User: The target is the DUF6924 domain-containing protein from Streptomyces sp. PSKA30.

Target sequence: MKTLTNISDRDELDPLIVRTHYGDDRAWDALKQLLLPPAQDADTDVPCFVDDPQWDGASVDDVLAAVAADEELRKHLRVVFLADRLTMETVDHPLLVVTTTTRDECEDDEEWEFVVEYGREFRAVPQATGDIHVNLQLANMDYPDFSSVADRDPDGIYRNVVDPGQY

Starting minibinder: GRKSFIVNAVRPDDDGDIRNVLTMSIEEDEDGKEVVKVRVHLRPPSDDDDGEKTREFEIKFKKDDDFDPSDIIRDEVKEFRKEVREEFR

Co-folded model of the target and the binder:
């Protein structure tokens, strides 16, 4: 089983992004540039990137198994992001967003069906990564609050990016 | 150090309205302790502005303690959201 390496410096509020497609380094670099804060704003979220070729072609279940095997991630991580082939090949670089909630963690089928009502996975623009991660991490929102928006999008992509100055 | 950030949520029926806002700031007090201040603002499902609810709470701890405030924050936010949901259901 593959293990997630080089994650020891990750803060709980940092999104975890696992690269699973290694055929296009230029697309990967472009994605990372979209996710890094501008030089003048050192206080924005900084994703933790898993860039390790052992993950090339890995499935969602491969990544979820590695999350479940890591005690800290299993206890605290609520969502993981995959940069897969579609992410690299699509100009908007949509990340695959996957809940880490398992059926066994749910009290009953109703709770599980609520979590996955719009699927276990959805696509999101990279700019929404921080909002999705932090809202789920701090329980301010539920997973279907995001997946339902992606489901209504014509292309199946969560595109909402909230202006933090609005508040 | 990070002083604050806003965590925003927009519900599917939005017309530009924000339903859930959590603001978290992490500061250091004069004694060198970490102070996490959290403000949660919820707008209930109805369009009645009178139904908006706010809860604030504060967690203090020593900087080098093996203490993670996120579990406390998650529990408080879940409880607050549950209370608001039940009041309007």
């Amino acid at each position: 089983m593959k293990t997630l390496t080089n994650i020891s410096d990750r803060d709980e509020l940092d999104p975890l992004i696992v690269r699973t497609h290694y055929g296009d380094d230029r697309a990967w670099d472009a994605l990372k540039q979209l996710l890094l804060p501008p030089a003048q704003d050192a206080d924005t979220d900084v994703p933790c990137f898993v860039d390790d070729p052992q993950w090339d072609g890995a499935s969602v279940d491969d990544v979820l198994a590695a999350v479940a095997a890591d005690e800290e991630l299993r206890k605290h991580l609520r969502v993981v992001f995959l940069a897969d082939r579609l992410t690299m090949e699509t100009v908007d670089h949509p990340l695959l967003v996957v809940t880490t909630t398992t059926r066994d963690e749910c009290e009953d089928d109703e709770e599980w069906e609520f979590v996955v009502e719009y699927g276990r996975e959805f696509r999101a623009v990279p700019q929404a990564t921080g909002d999705i991660h932090v809202n789920l991490q701090l329980a301010n929102m539920d997973y279907p609050d995001f997946s339902s928006v992606a489901d209504r999008d014509p292309d199946g992509i969560y595109r909402n990016v909230v202006d933090p100055g609005q508040y | 150090g990070r002083k604050s950030f806003i965590v925003n949520a927009v519900r599917p029926d939005d017309d530009g309205d924000i339903r859930n806002v959590l603001t978290m700031s992490i500061e250091e007090d004069e004694d060198g302790k970490e102070v996490v201040k959290v403000r949660v603002h919820l707008r209930p499902p109805s369009d009645d502005d009178d139904g908006e609810k706010t809860r604030e709470f504060e967690i203090k701890f020593k900087k080098d303690d093996d203490f993670d405030p996120s579990d406390i924050i998650r529990d408080e936010v879940k409880e607050f959201r549950k209370e608001v949901r039940e009041e309007f259901r």

Model: All structures and binding changes here are computational predictions, unconfirmed by measurement.

User: What does D13S do, in a binder loop?

Model: Computed binding stays about level. Serine adds a hydrogen bond to target R152 where aspartate had no steady contact, but binder R81 loses one to the target's N140 backbone. The starting design remains the current lead.

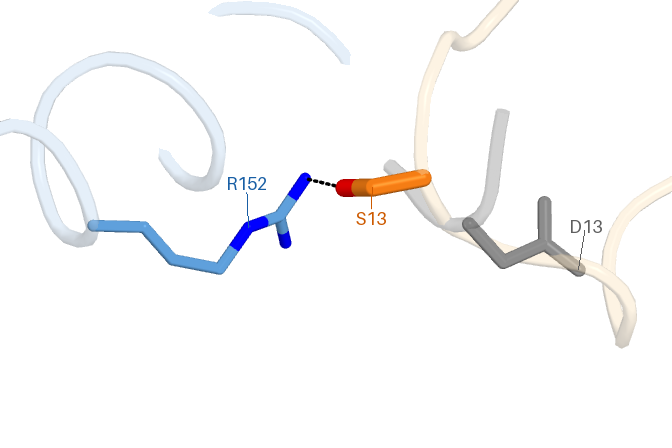
D13S near target R152, with the old side chain gray, the new one orange and target residues blue. Throughout, dashed lines are the polar contacts of just the one model drawn; the text goes by what most predictions agree on, which may be fewer bonds.

User: What about V21F/H41W/V77F, in the second strand, third strand and helix?

Model: The calculation strongly disfavors it and finds no reliable pose. Previously, V21 lay against target Y167, V77 grazed target L138, A139 and N140, and H41 had no steady partner. Three bulky aromatics may crowd the fold or interface, but none can be singled out.

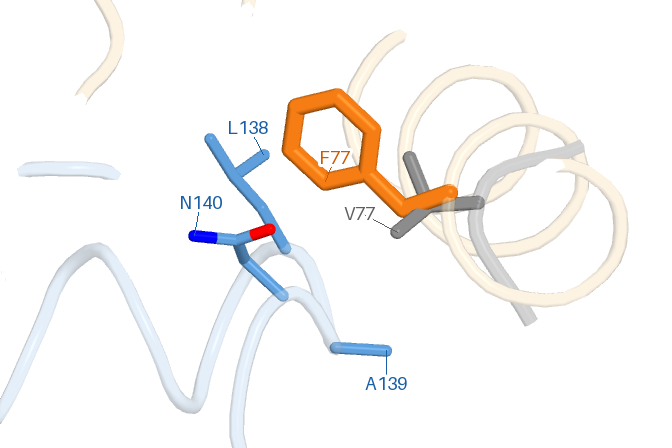
V77F beside target L138, A139 and N140.

User: And F5K/S70Y, in the first strand and helix?

Model: Computed binding goes up, making this candidate the current lead. F5 had no steady contact, whereas lysine forms a salt bridge with target D45. Y70 trades serine's hydrogen bond to target E12 for packing against E12, L13 and L138. Both charge pairing and covering those leucines could contribute.

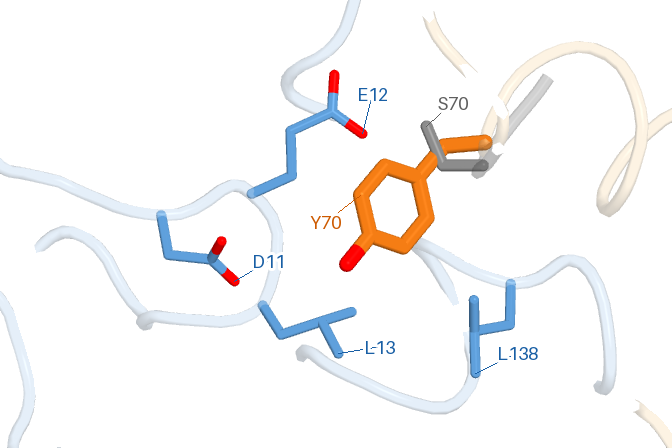
S70Y with target D11, E12, L13 and L138.

User: How does R81Q fare, further along the helix?

Model: It is predicted to weaken binding and is dropped. Arginine bonded to the target's A139 backbone, lay against N140 and M141, and paired with D142. Glutamine makes only a hydrogen bond to the N140 backbone, suggesting that length and positive charge matter here.

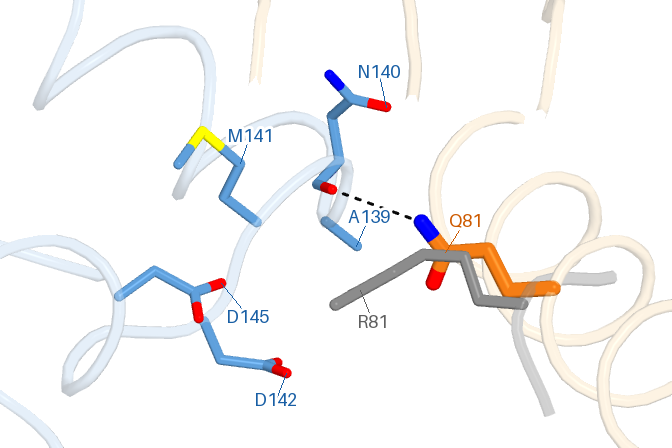
R81Q with target A139, N140, M141, D142 and D145.

User: What if the new tyrosine changes, with Y70I?

Model: Predicted binding hardly moves, so Y70 stays. Isoleucine covers the same target residues, E12, L13 and L138, which suggests that hydrophobic bulk serves here without an aromatic ring.

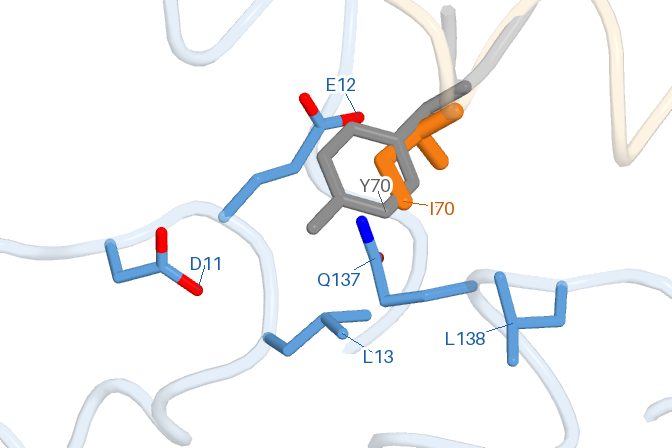
Y70I with target D11, E12, L13, Q137 and L138.

User: And next door, D71Q?

Model: The calculation is indifferent, and D71 stays. Aspartate only brushed target H76, and glutamine finds no lasting partner. Binder R74 loses its links to target E12 and H76, apparently at little cost.

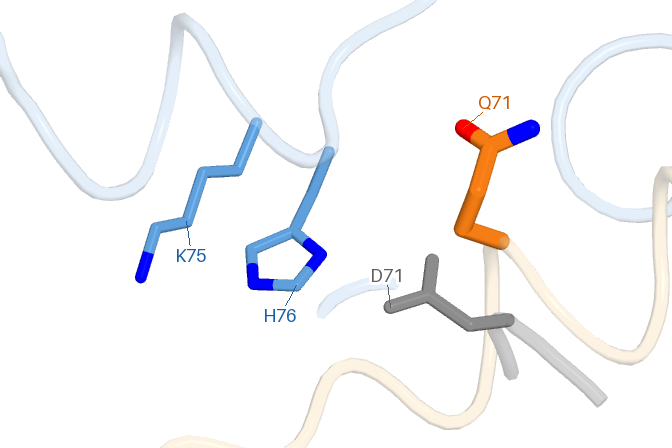
D71Q near target K75 and H76.

User: What happens with R74V, also in the helix?

Model: Computed binding is essentially unchanged, so R74 stays. Arginine paired with target E12, bonded to H76 and the Q137 backbone, and rested on Q137, L138 and A139. Valine keeps only the L138 contact. Relief from repulsion by the target's nearby R78 may offset those losses.

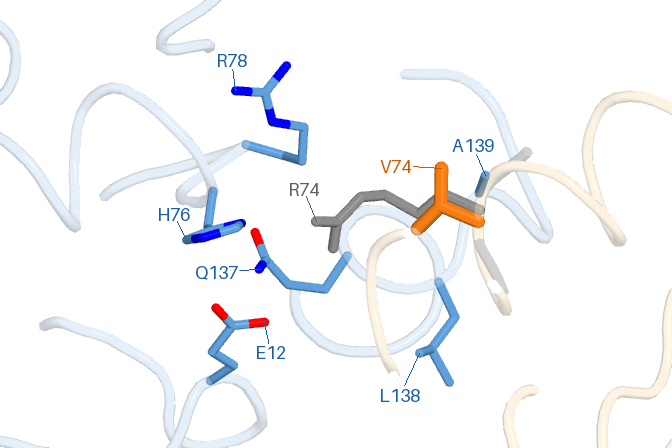
R74V with target E12, H76, R78, Q137, L138 and A139.

User: How about D14G/N20R/H41Y, in a loop and the second and third strands?

Model: This combination is expected to hurt and is set aside. R20 swaps asparagine's hydrogen bond to the target's N140 backbone for packing on N140 and a salt bridge with D145. Positions 14 and 41 have no steady target contact before or after, so the contacts leave the decline unexplained.

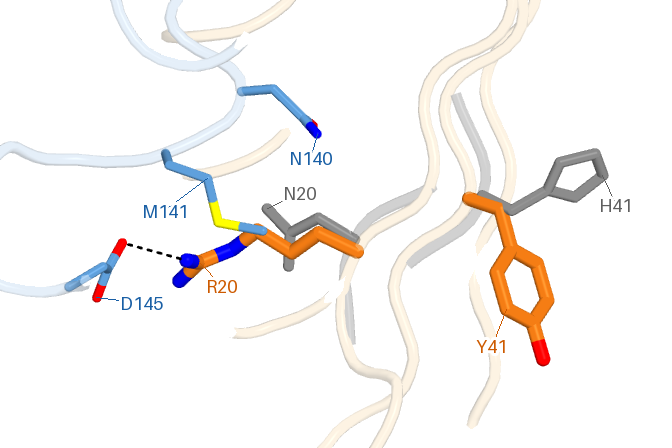
N20R and H41Y, with target N140, M141 and D145.

User: What does N8T do in the first strand?

Model: It leaves predicted binding about where it was. Asparagine skimmed target P164, while threonine settles against Y167, and binder D14 gains a salt bridge with target R152. These additions bring no clear benefit, and N8 stays.

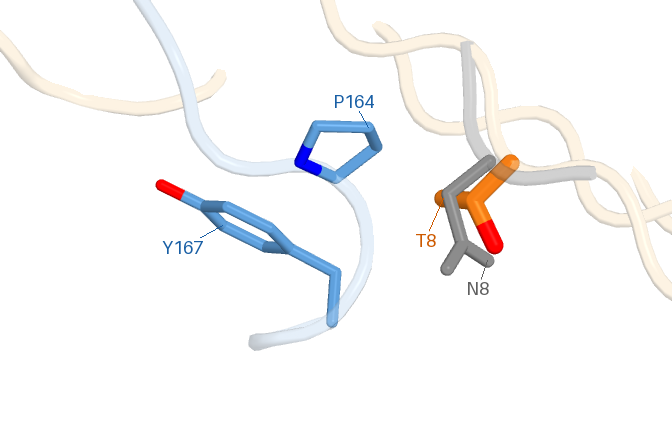
N8T with target P164 and Y167.

User: And V21S/R74P?

Model: Computed binding goes down, so neither is kept. Binder position 21 leaves target Y167 and only grazes N140. P74 retains just the contact with target L138, but so did valine without penalty. The likelier causes are therefore proline disturbing the helix or serine giving up hydrophobic contact.

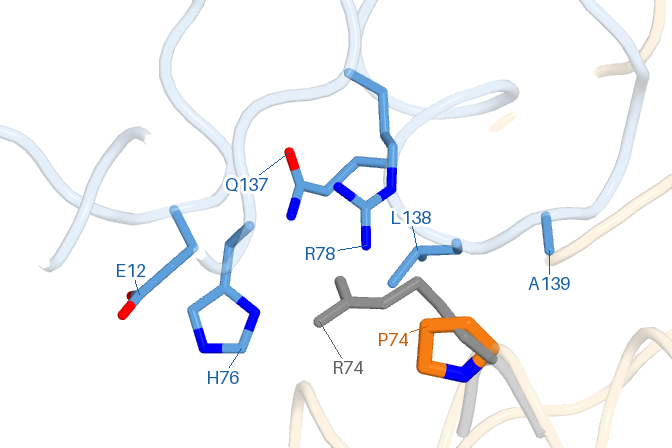
R74P with target E12, H76, R78, Q137, L138 and A139.

User: What about N20R/L22V/H41Y?

Model: The calculation favors it, and it becomes the current lead. R20 keeps asparagine's bond to the target's N140 backbone, adds another to N140 and lies against it. V22 touches target L138 and N140 as leucine did, Y41 has no steady contact, and binder A9 now meets target V134.

N20R/H41Y was disfavored alongside D14G, so context matters. The smaller V22 may let the strands seat better, or G14 may have been costly.

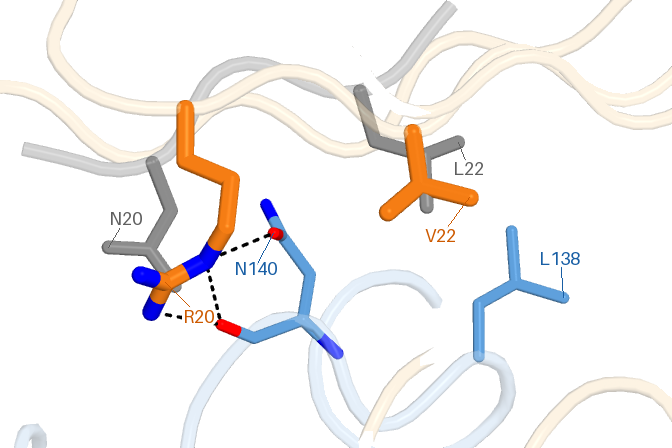
L22V and N20R with target L138 and N140.

User: How does R74M/V77S/K78F fare, all in the helix?

Model: It is predicted to destabilize the complex severely, with no trustworthy pose, and is discarded. All three original residues rested against target A139, and R74 also reached R78, Q137 and L138. Since position 74 tolerated valine, suspicion leans toward the polar S77 or bulky F78, though neither is tested alone.

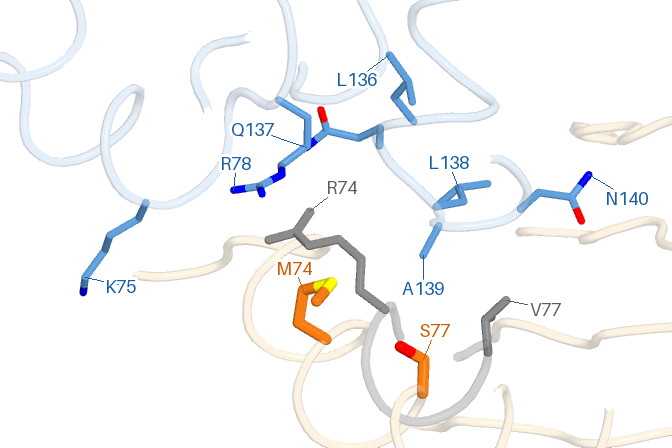
R74M and V77S laid onto the earlier design's pose, with target K75, R78 and L136 through N140.

User: And P12V, in the first strand?

Model: This mutation is predicted to strengthen binding and joins the current lead. Valine touches target V162 less than proline did, but binder V10 gains contact with target Y167. Valine suits strands and restores a backbone NH, so the benefit may come from strand geometry.

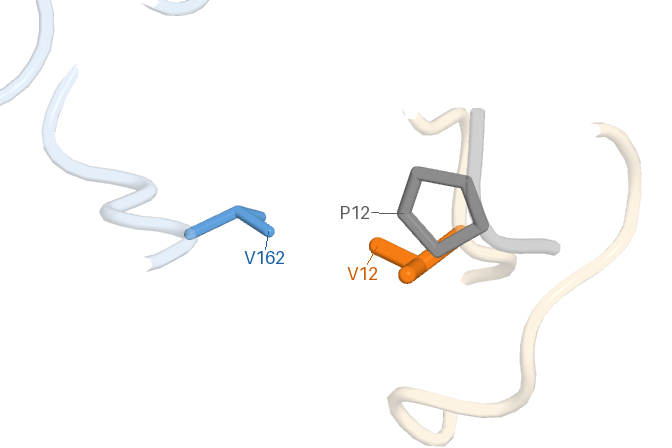
P12V near target V162.

User: What does T23D do in the second strand?

Model: Computed binding falls sharply, so T23 stays. Neither residue contacts the target steadily, yet binder A9, R20 and Y70 lose their packing on target V134, N140 and Q137, respectively. Aspartate is a poor strand former and may distort the sheet supporting the interface.

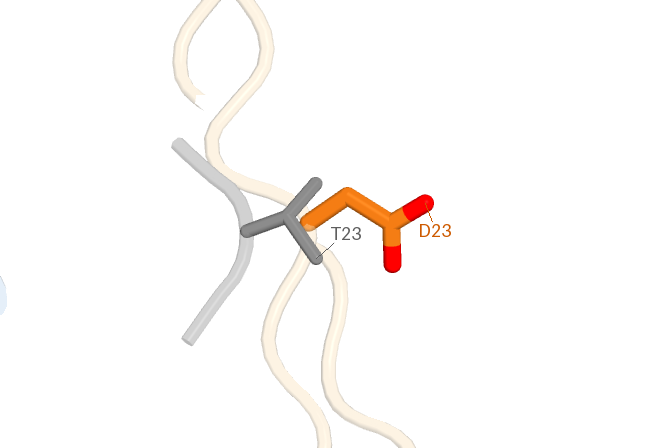
T23D, with no target residue close enough to draw.

User: What about R11G/V21S/R74A, across two strands and the helix?

Model: The calculation disfavors it, leaving the current lead in place. Glycine gives up R11's packing on target M141 and salt bridge with D145. Position 21 grazes target N140 either way, and A74 keeps only L138. Losing R11 is a plausible cause, but it is not isolated.

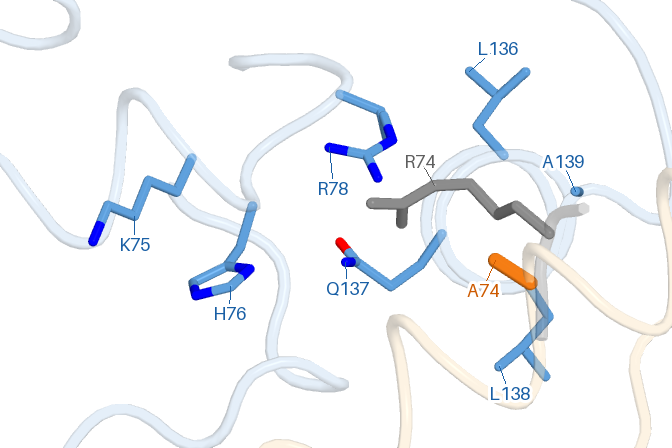
R74A with target K75, H76, R78 and L136 through A139.

User: And A9E, in the first strand?

Model: It is expected to hurt badly and is not kept. Alanine nestled against target V134, N135 and N140, with a backbone hydrogen bond to N140. Glutamate holds no steady contact, the pose shifts, and binder V10 loses its backbone bond to target N135. The site probably cannot accommodate a long, charged side chain.

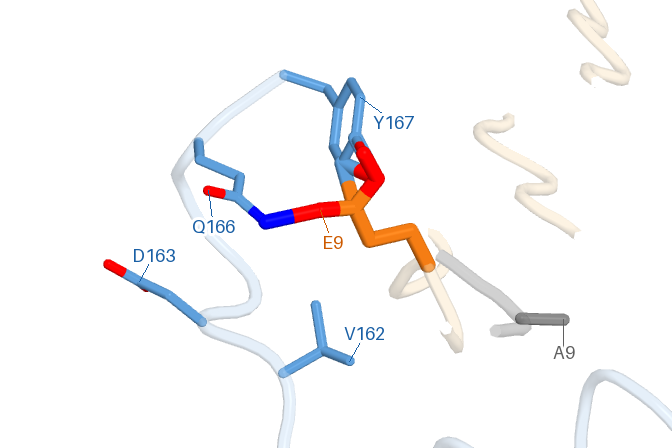
A9E with the old binder laid onto the new pose, showing target V162, D163, Q166 and Y167.

User: How does R20H/R81N fare?

Model: It is predicted to weaken binding greatly and is dropped. Both replacements hydrogen-bond to target N140, but position 20 loses its packing and backbone bond there, and position 81 loses the target's A139 backbone and D142. This echoes R81Q, although H20 may share the blame.

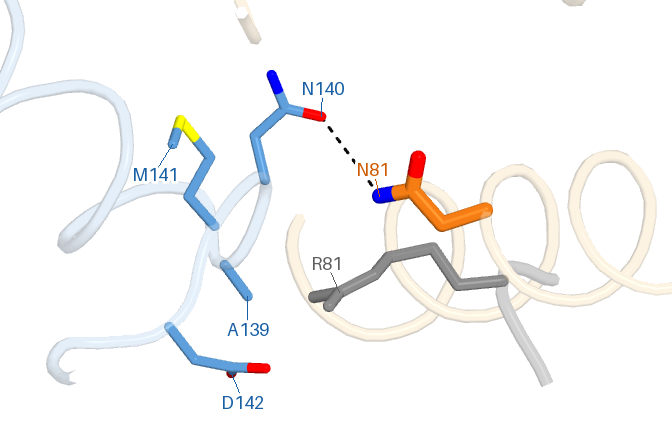
R81N with target A139, N140, M141 and D142.

User: Which design comes out best overall?

Model: The one carrying F5K/P12V/N20R/L22V/H41Y/S70Y, with a confidently modelled interface and far better predicted binding than the start.

Final sequence: GRKSKIVNAVRVDDDGDIRRVVTMSIEEDEDGKEVVKVRVYLRPPSDDDDGEKTREFEIKFKKDDDFDPYDIIRDEVKEFRKEVREEFR

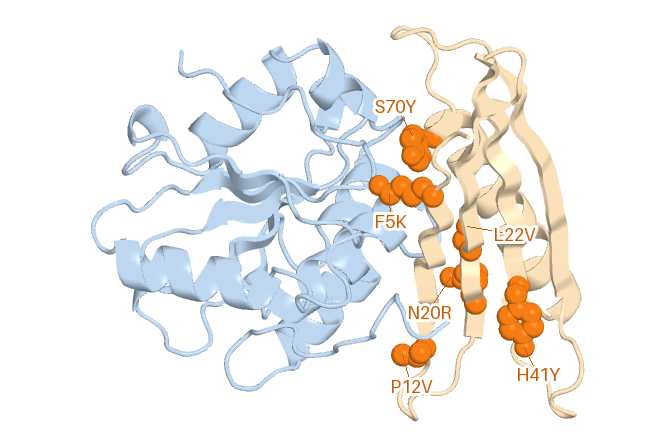
The final complex, with the target pale blue, the binder pale orange and side chains that differ from the start as orange spheres.

User: What does this target want from a binder?

Model: The predictions favor gripping the target's V134 to D142 stretch with two strands and a helix. On the binder, they favor a small A9, with backbone bonds from positions 9 and 10 to target N140 and N135, and a long, positive R81 reaching target D142. Tyrosine or isoleucine at 70 covers target L13 and L138, and valine is preferred over proline at 12.

With support only from combined mutations, they also favor K5 near target D11 and D45, R11 near D145, R20 against N140, and V22 against L138. Binder positions 8, 13, 71 and 74 each tolerate the single substitution tried.

They argue against glutamate at 9, aspartate at 23 and shorter, neutral residues at 81. More tentatively, they discourage proline in the helix, serine at 21 and bulky aromatics at 77 or 78, beside target A139.